# Designing a minibinder against a rubrerythrin domain protein

The target is a rubrerythrin diiron-binding domain-containing protein from Clostridia.

Target sequence: MWHLSLFEPGELVRIAMELEKRGVTLYRQLAQKTVSSPVKDLLELLASEEEQHQLDFAALGGDFEPVDPRESYSGEYLDYVRSLVETHIFNDLVLLERMVSEAQTEKEVLRLAARLEKETILFFISMGHVIKPEKRQVVDDLIAQEEGHLAKIGRLLKEIR

Starting binder sequence: MSDYEEFLEIVKEIRALREELDELEENGDEEDIEEVKEEFEELYDKAKDLMKKNPGDPRFGKHAKNFLEAIEVHYLEDN

Every structure and outcome here is predicted by computation, and none is measured.

## 1. F67R and E72L

The starting design is the first baseline. On its helix 3, F67 and E72 only graze target E147 and K158, respectively. In the F67R/E72L mutant, the binder's predicted hold on the target is weaker. No reliable bound pose emerges, and such light original contacts do not explain the loss.

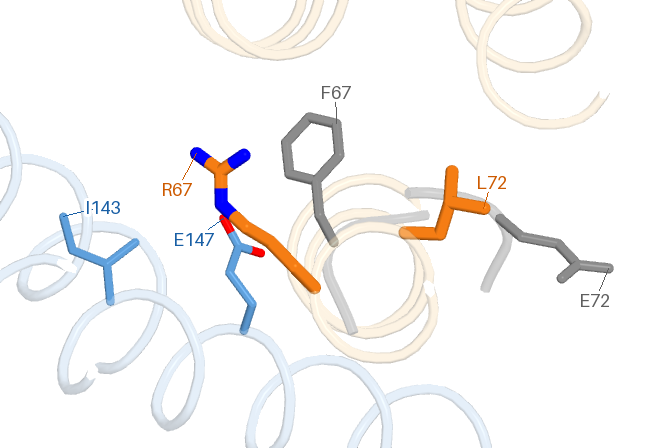
F67R and E72L near target I143 and E147, with old side chains in gray, new ones in orange and target residues in blue. Dashes in these pictures mark polar contacts in a single prediction; some don't hold up in repeat predictions, and the text doesn't count them.

## 2. R15V and F67R

Binder R15, on helix 1, rests against target I125 and forms a salt bridge with target E147, which binder F67 brushes. If we introduce R15V and F67R, we can expect looser binding. The mutant's placement is uncertain. Losing the salt bridge may matter, but F67R could also be responsible.

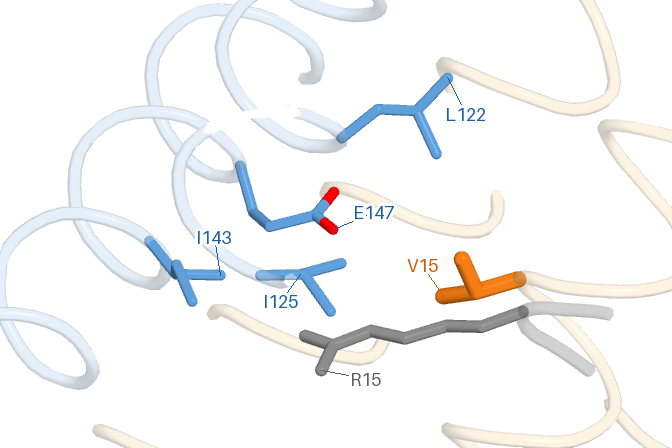
R15V overlaid on the baseline pose, with target L122, I125, I143 and E147.

## 3. E69Q and H74F

On binder helix 3, E69 pairs with target R155, and H74 hydrogen-bonds to the backbone of target L150. Together, E69Q and H74F make predicted binding weaker. The complex cannot be modelled with confidence. Glutamine lacks the charge and phenylalanine the side-chain hydrogen bond donor, so either loss could contribute.

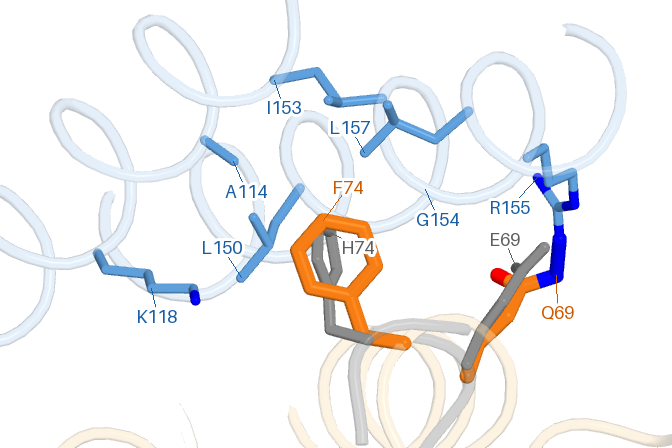
H74F and E69Q with target A114, K118, L150, I153, G154, R155 and L157.

## 4. H63V and V73S

Binder H63 lies against target A144, and V73, further along binder helix 3, covers target A151 and G154. Carrying H63V and V73S, the design is predicted to bind more weakly than the baseline. Its pose is unresolved, though the smaller side chains may cover these small target residues less well.

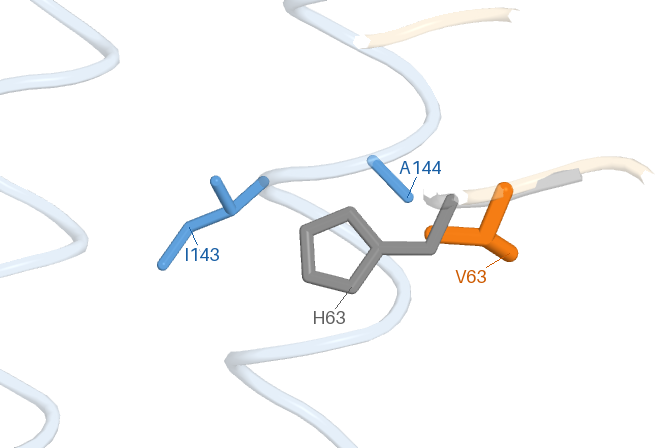
H63V overlaid on the baseline pose, with target I143 and A144.

## 5. E69P and E72K

Binder E69 contacts target A151 and R155, while binder E72 just reaches target K158. Benchmarked against the baseline, E69P/E72K ranks lower for predicted binding. No dependable pose results. Proline may distort helix 3, and the pair also removes negative charge facing two basic target residues.

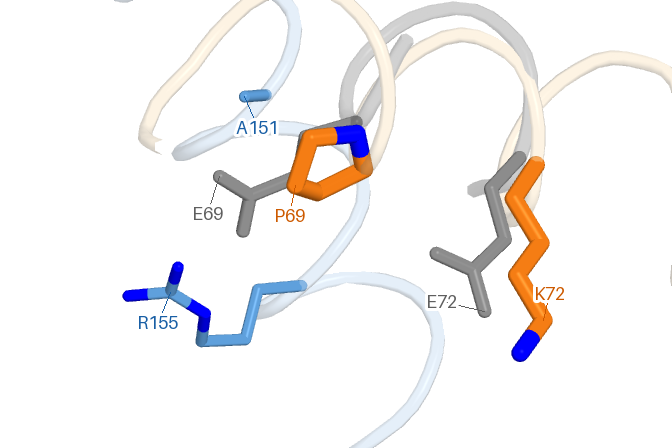
E69P and E72K with target A151 and R155.

## 6. F67H and H74L

Binder F67 skims target E147, and binder H74 sits against target L150 and G154. F67H/H74L is worth a look, because it is predicted to impair binding. The bound arrangement is unclear. Like phenylalanine, leucine cannot reproduce histidine's hydrogen bond to the target backbone, which may be part of the cost.

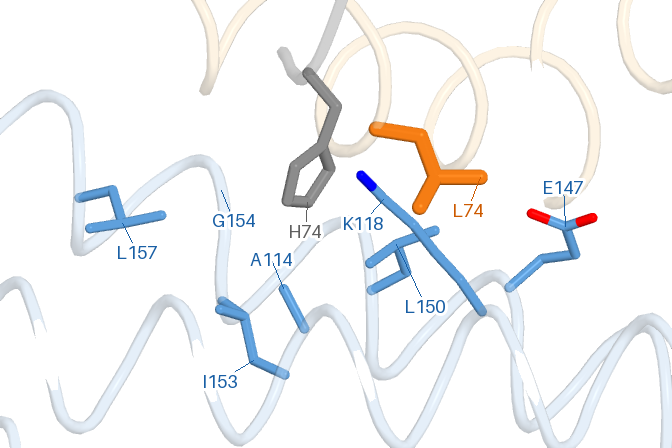
H74L overlaid on the baseline pose, with target residues including K118, L150, I153 and G154.

## 7. E69M and A70E

Binder E69 forms a salt bridge with target R155, and its neighbour A70 nestles against target L150 and A151. In the E69M/A70E mutant, the modelled hold on the target is weaker. No convincing complex appears. Methionine gives up the charge pair, and glutamate may be too large and polar for alanine's place.

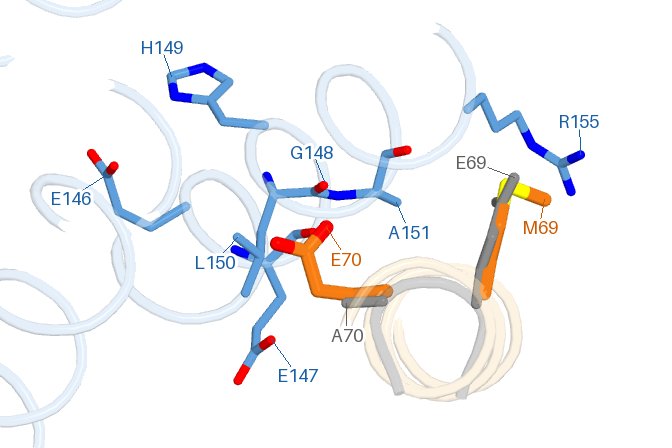
A70E and E69M overlaid on the baseline pose, with target residues including E147, L150, A151 and R155.

## 8. R15L and A70N

Binder R15 meets target I125 and E147, while binder A70 faces target L150 and A151. With R15L and A70N introduced, the prediction is looser binding. The pose is uncertain, but leucine cannot form arginine's salt bridge, and asparagine might crowd the target helix.

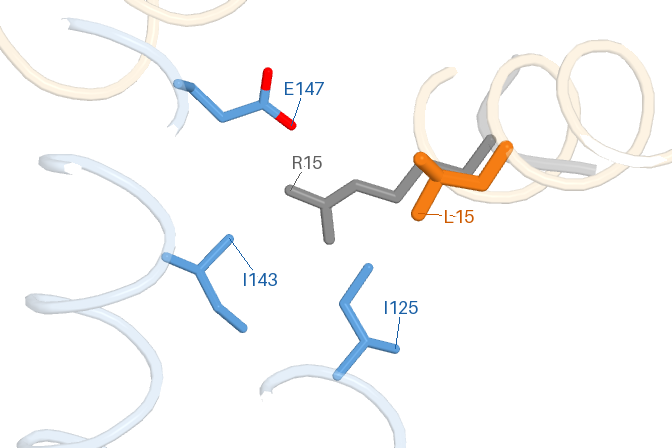
R15L overlaid on the baseline pose, with target I125, I143 and E147.

## 9. N66L and E69D

On binder helix 3, N66 hydrogen-bonds to the backbone of target A144, and E69 pairs with target R155. N66L with E69D makes computed binding weaker, so the starting design remains the baseline. There is no trustworthy pose. Leucine lacks the hydrogen-bonding amide, and the shorter aspartate may reach target R155 poorly.

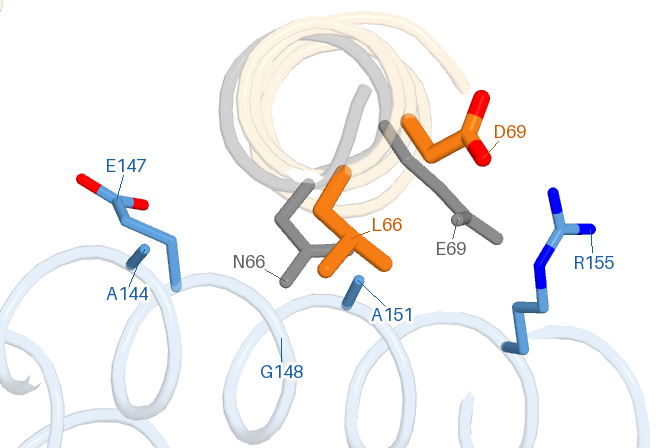
N66L and E69D overlaid on the baseline pose, with target A144, E147, G148, A151 and R155.

## 10. D22Y and D49A

Binder D22, on helix 1, forms a salt bridge with target K118, while binder D49, on helix 2, has no lasting target contact. Carrying D22Y and D49A, the design is predicted to be a far stronger binder than the baseline. Both substitutions enter the new baseline.

Binder Y22 lies against target L84 and L122, and binder A49 still has no steady partner. Elsewhere, binder R15 gains a salt bridge to target D140 and contact with target I143, and binder E19 gains a hydrogen bond to target Y77, although helix 3 loses some packing. Covering the leucines with an aromatic ring probably drives the gain, but D22Y is not tested alone.

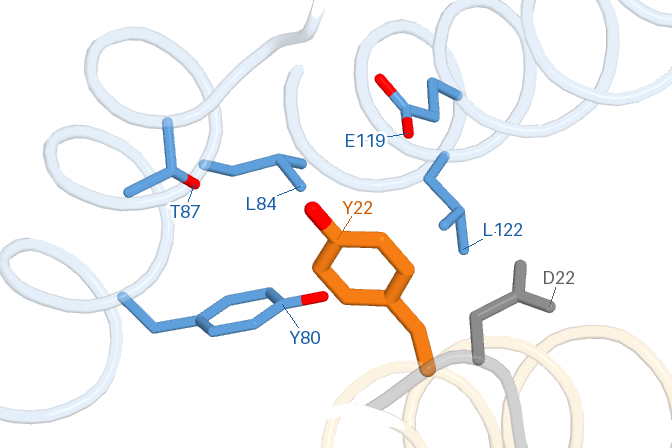
D22Y with target Y80, L84, T87, E119 and L122, the old binder overlaid on the new pose.

## 11. E19R and N66G

Binder E19, on helix 1, now hydrogen-bonds to target Y77 and S126, and binder N66 rests on target G148 and A151. Against the baseline, E19R/N66G ranks far lower for predicted binding.

Binder R19 touches target Y80 without those hydrogen bonds, binder G66 scarcely reaches target A151, and binder R15 loses its bridge to target D140. Lost polar contacts and glycine's tendency to loosen helices may both count.

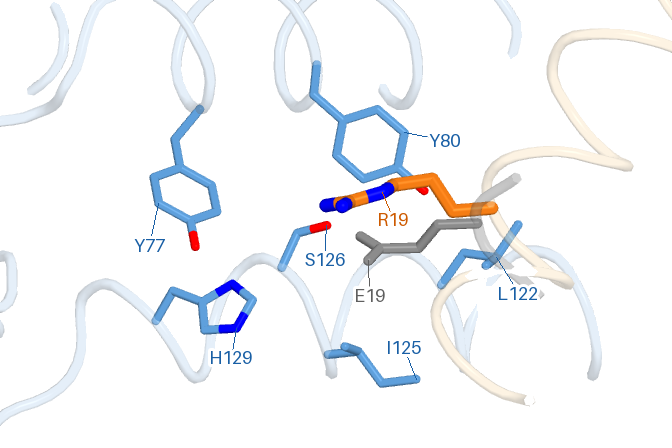
E19R with target Y77, Y80, L122, I125, S126 and H129.

## 12. R18Y and F67H

Target E147 forms a salt bridge with R18 on binder helix 1 and also supports binder F67. R18Y/F67H deserves a look, because it greatly impairs modelled binding.

Binder Y18 settles on target I121 and I125, while binder H67 and R15 make polar contacts with target E147. However, binder E19 loses its hydrogen bond to target Y77, and binder H74 loses those to target K118 and L150. The new contacts apparently fail to make up for the old.

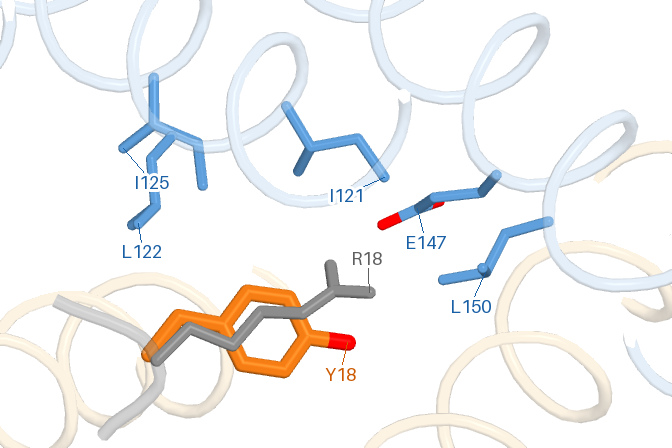
R18Y with target I121, L122, I125, E147 and L150.

## 13. F67N and E69D

Binder F67 leans on target E147, and binder E69 pairs with target R155. In the F67N/E69D mutant, the expected hold on the target is far weaker. The binder cannot be placed reliably. Both side chains shrink, possibly sacrificing ring packing and straining the salt bridge.

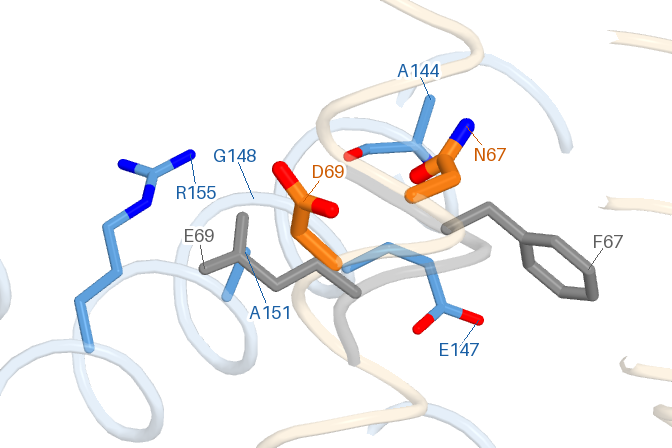
F67N and E69D overlaid on the baseline pose, with target A144, E147, G148, A151 and R155.

## 14. E26K and H63R

Binder E26, on helix 1, has no consistent target partner, and binder H63 touches target A144. If we introduce E26K and H63R, we can expect tighter binding. This mutant becomes the baseline.

Binder K26 hydrogen-bonds to target S83. Binder R63 keeps the contact with target A144 and adds a salt bridge to target D141. Both long, basic side chains find new polar partners, so either or both may account for the gain.

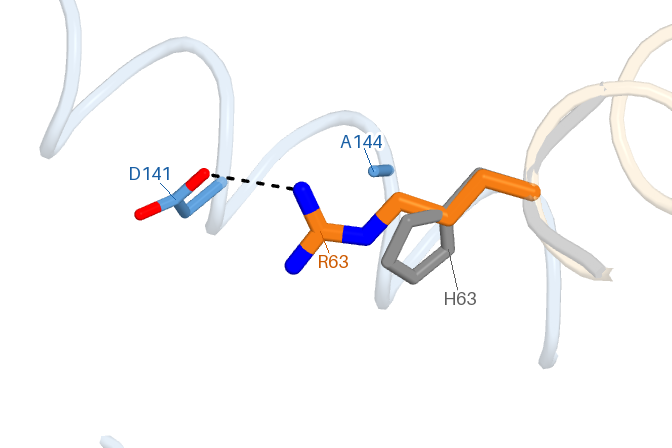
H63R with target D141 and A144.

## 15. R63A and Y75Q

On binder helix 3, R63 engages target D141 and A144, and Y75 lies against target K118. R63A with Y75Q makes predicted binding much weaker.

Neither new residue keeps a steady target contact. The pose shifts, and binder R15, R18 and N66 lose their polar links to target D140, E147 and R155, respectively. The two large original side chains may help hold the binder in register.

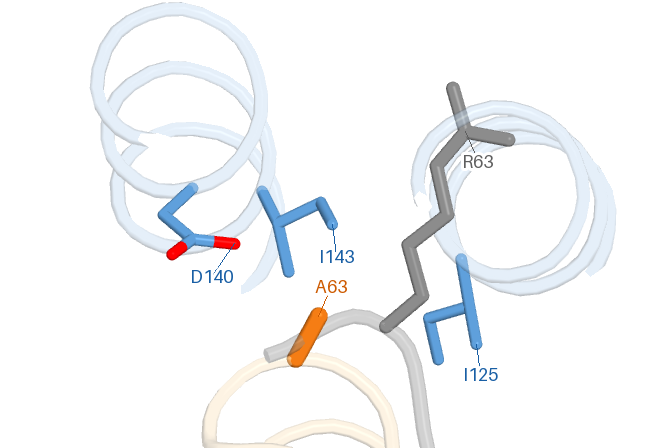
R63A with target I125, D140 and I143, the old binder overlaid on the new pose.

## 16. N66D and A70P

In this baseline, binder N66 hydrogen-bonds to target R155, and binder A70 sits on target L150. Carrying N66D and A70P, the design is expected to be a far weaker binder. No clear pose emerges. Proline plausibly disrupts helix 3, though its effect cannot be separated from that of the added charge.

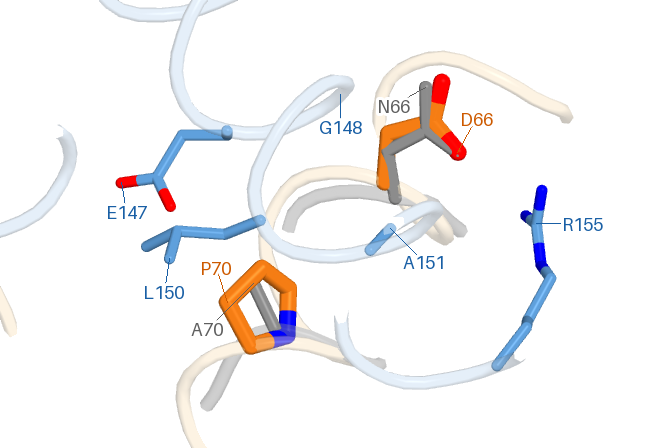
N66D and A70P overlaid on the baseline pose, with target E147, G148, L150, A151 and R155.

## 17. A16D and E23L

On binder helix 1, A16 makes no persistent target contact, and E23 rests on target Y80. Compared with the baseline, A16D/E23L ranks lower for computed binding.

Binder L23 still meets target Y80, and binder D16 grazes target H129. Binder R15 switches its salt bridge from target D140 to E147, which may matter, but the contacts give no clear explanation.

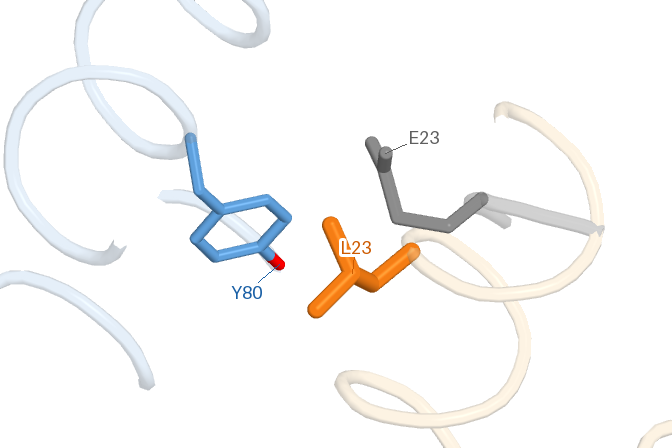
E23L with target Y80.

## 18. E19V and E77L

Binder E19 hydrogen-bonds to target Y77 and touches target Y80 and I125, while binder E77, in a loop, brushes target K158. E19V/E77L is worth a look, because it is predicted to impair binding.

Binder V19 retains the packing without the hydrogen bond, and binder L77 reaches target R111 and A114. Salt bridges rearrange: binder R15 leaves target D140 and replaces binder R18 at target E147, while binder E72 pairs with target K158. The lost polar contacts seem to outweigh the gains.

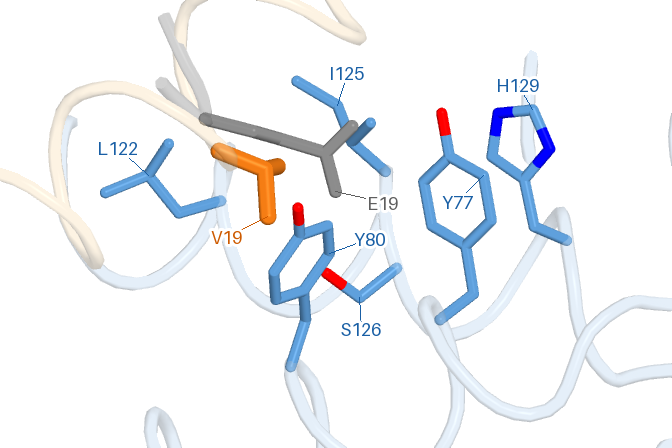
E19V with target Y77, Y80, L122, I125, S126 and H129.

## 19. E19D and E72Q

Binder E19 reaches target Y77, Y80 and I125, whereas binder E72 only skims target K158. In the E19D/E72Q mutant, the predicted hold on the target is far weaker. Its pose is uncertain. Aspartate keeps the charge, suggesting that length matters at position 19, although E72Q may contribute.

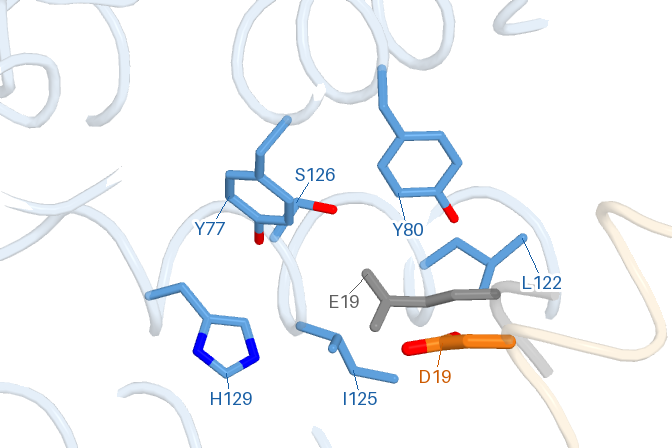
E19D with target Y77, Y80, L122, I125, S126 and H129.

## The final design

The best design is mutant 14, which carries D22Y, E26K, D49A and H63R. Its interface is confidently modelled, and its predicted binding is far better than that of the start.

Final binder sequence: MSDYEEFLEIVKEIRALREELYELEKNGDEEDIEEVKEEFEELYDKAKALMKKNPGDPRFGKRAKNFLEAIEVHYLEDN

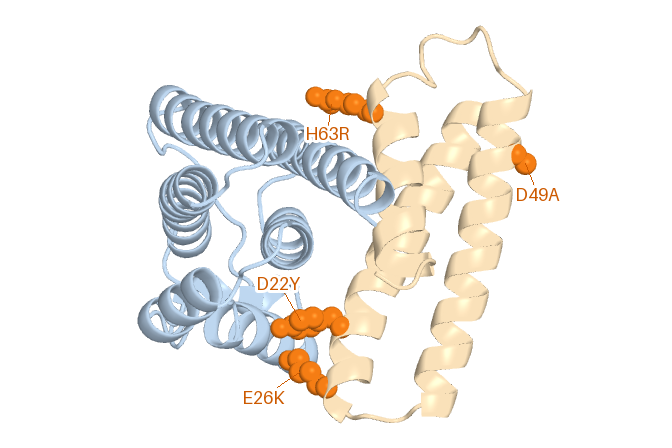
The final complex, with the target in pale blue, the binder in pale orange and side chains that differ from the start as orange spheres.

## What this target wants from a binder

Binder helices 1 and 3 carry the interface. Because the substitutions come in pairs, preferences at single positions are inferences.

On binder helix 1, the predictions favor tyrosine at 22, which covers target L84 and L122 and hydrogen-bonds to target T87. Around it, they favor arginines at 15 and 18 for target D140 and E147, glutamate at 19 to reach target Y77, and lysine at 26 for target S83.

On binder helix 3, they favor long, complementary charges: arginine at 63 for target D141 and glutamate at 69 for target R155. They also favor keeping asparagine at 66, aromatic rings at 67 and 75, compact nonpolar residues at 70 and 73, and histidine at 74 to bond with the backbone of target L150.

The predictions argue against proline or glycine within helix 3, shortening the glutamates at 19 and 69, and enlarging position 70. Trading a polar contact for hydrophobic packing is generally disfavored too, except at binder position 22, where a ring can reach the target's pair of leucines.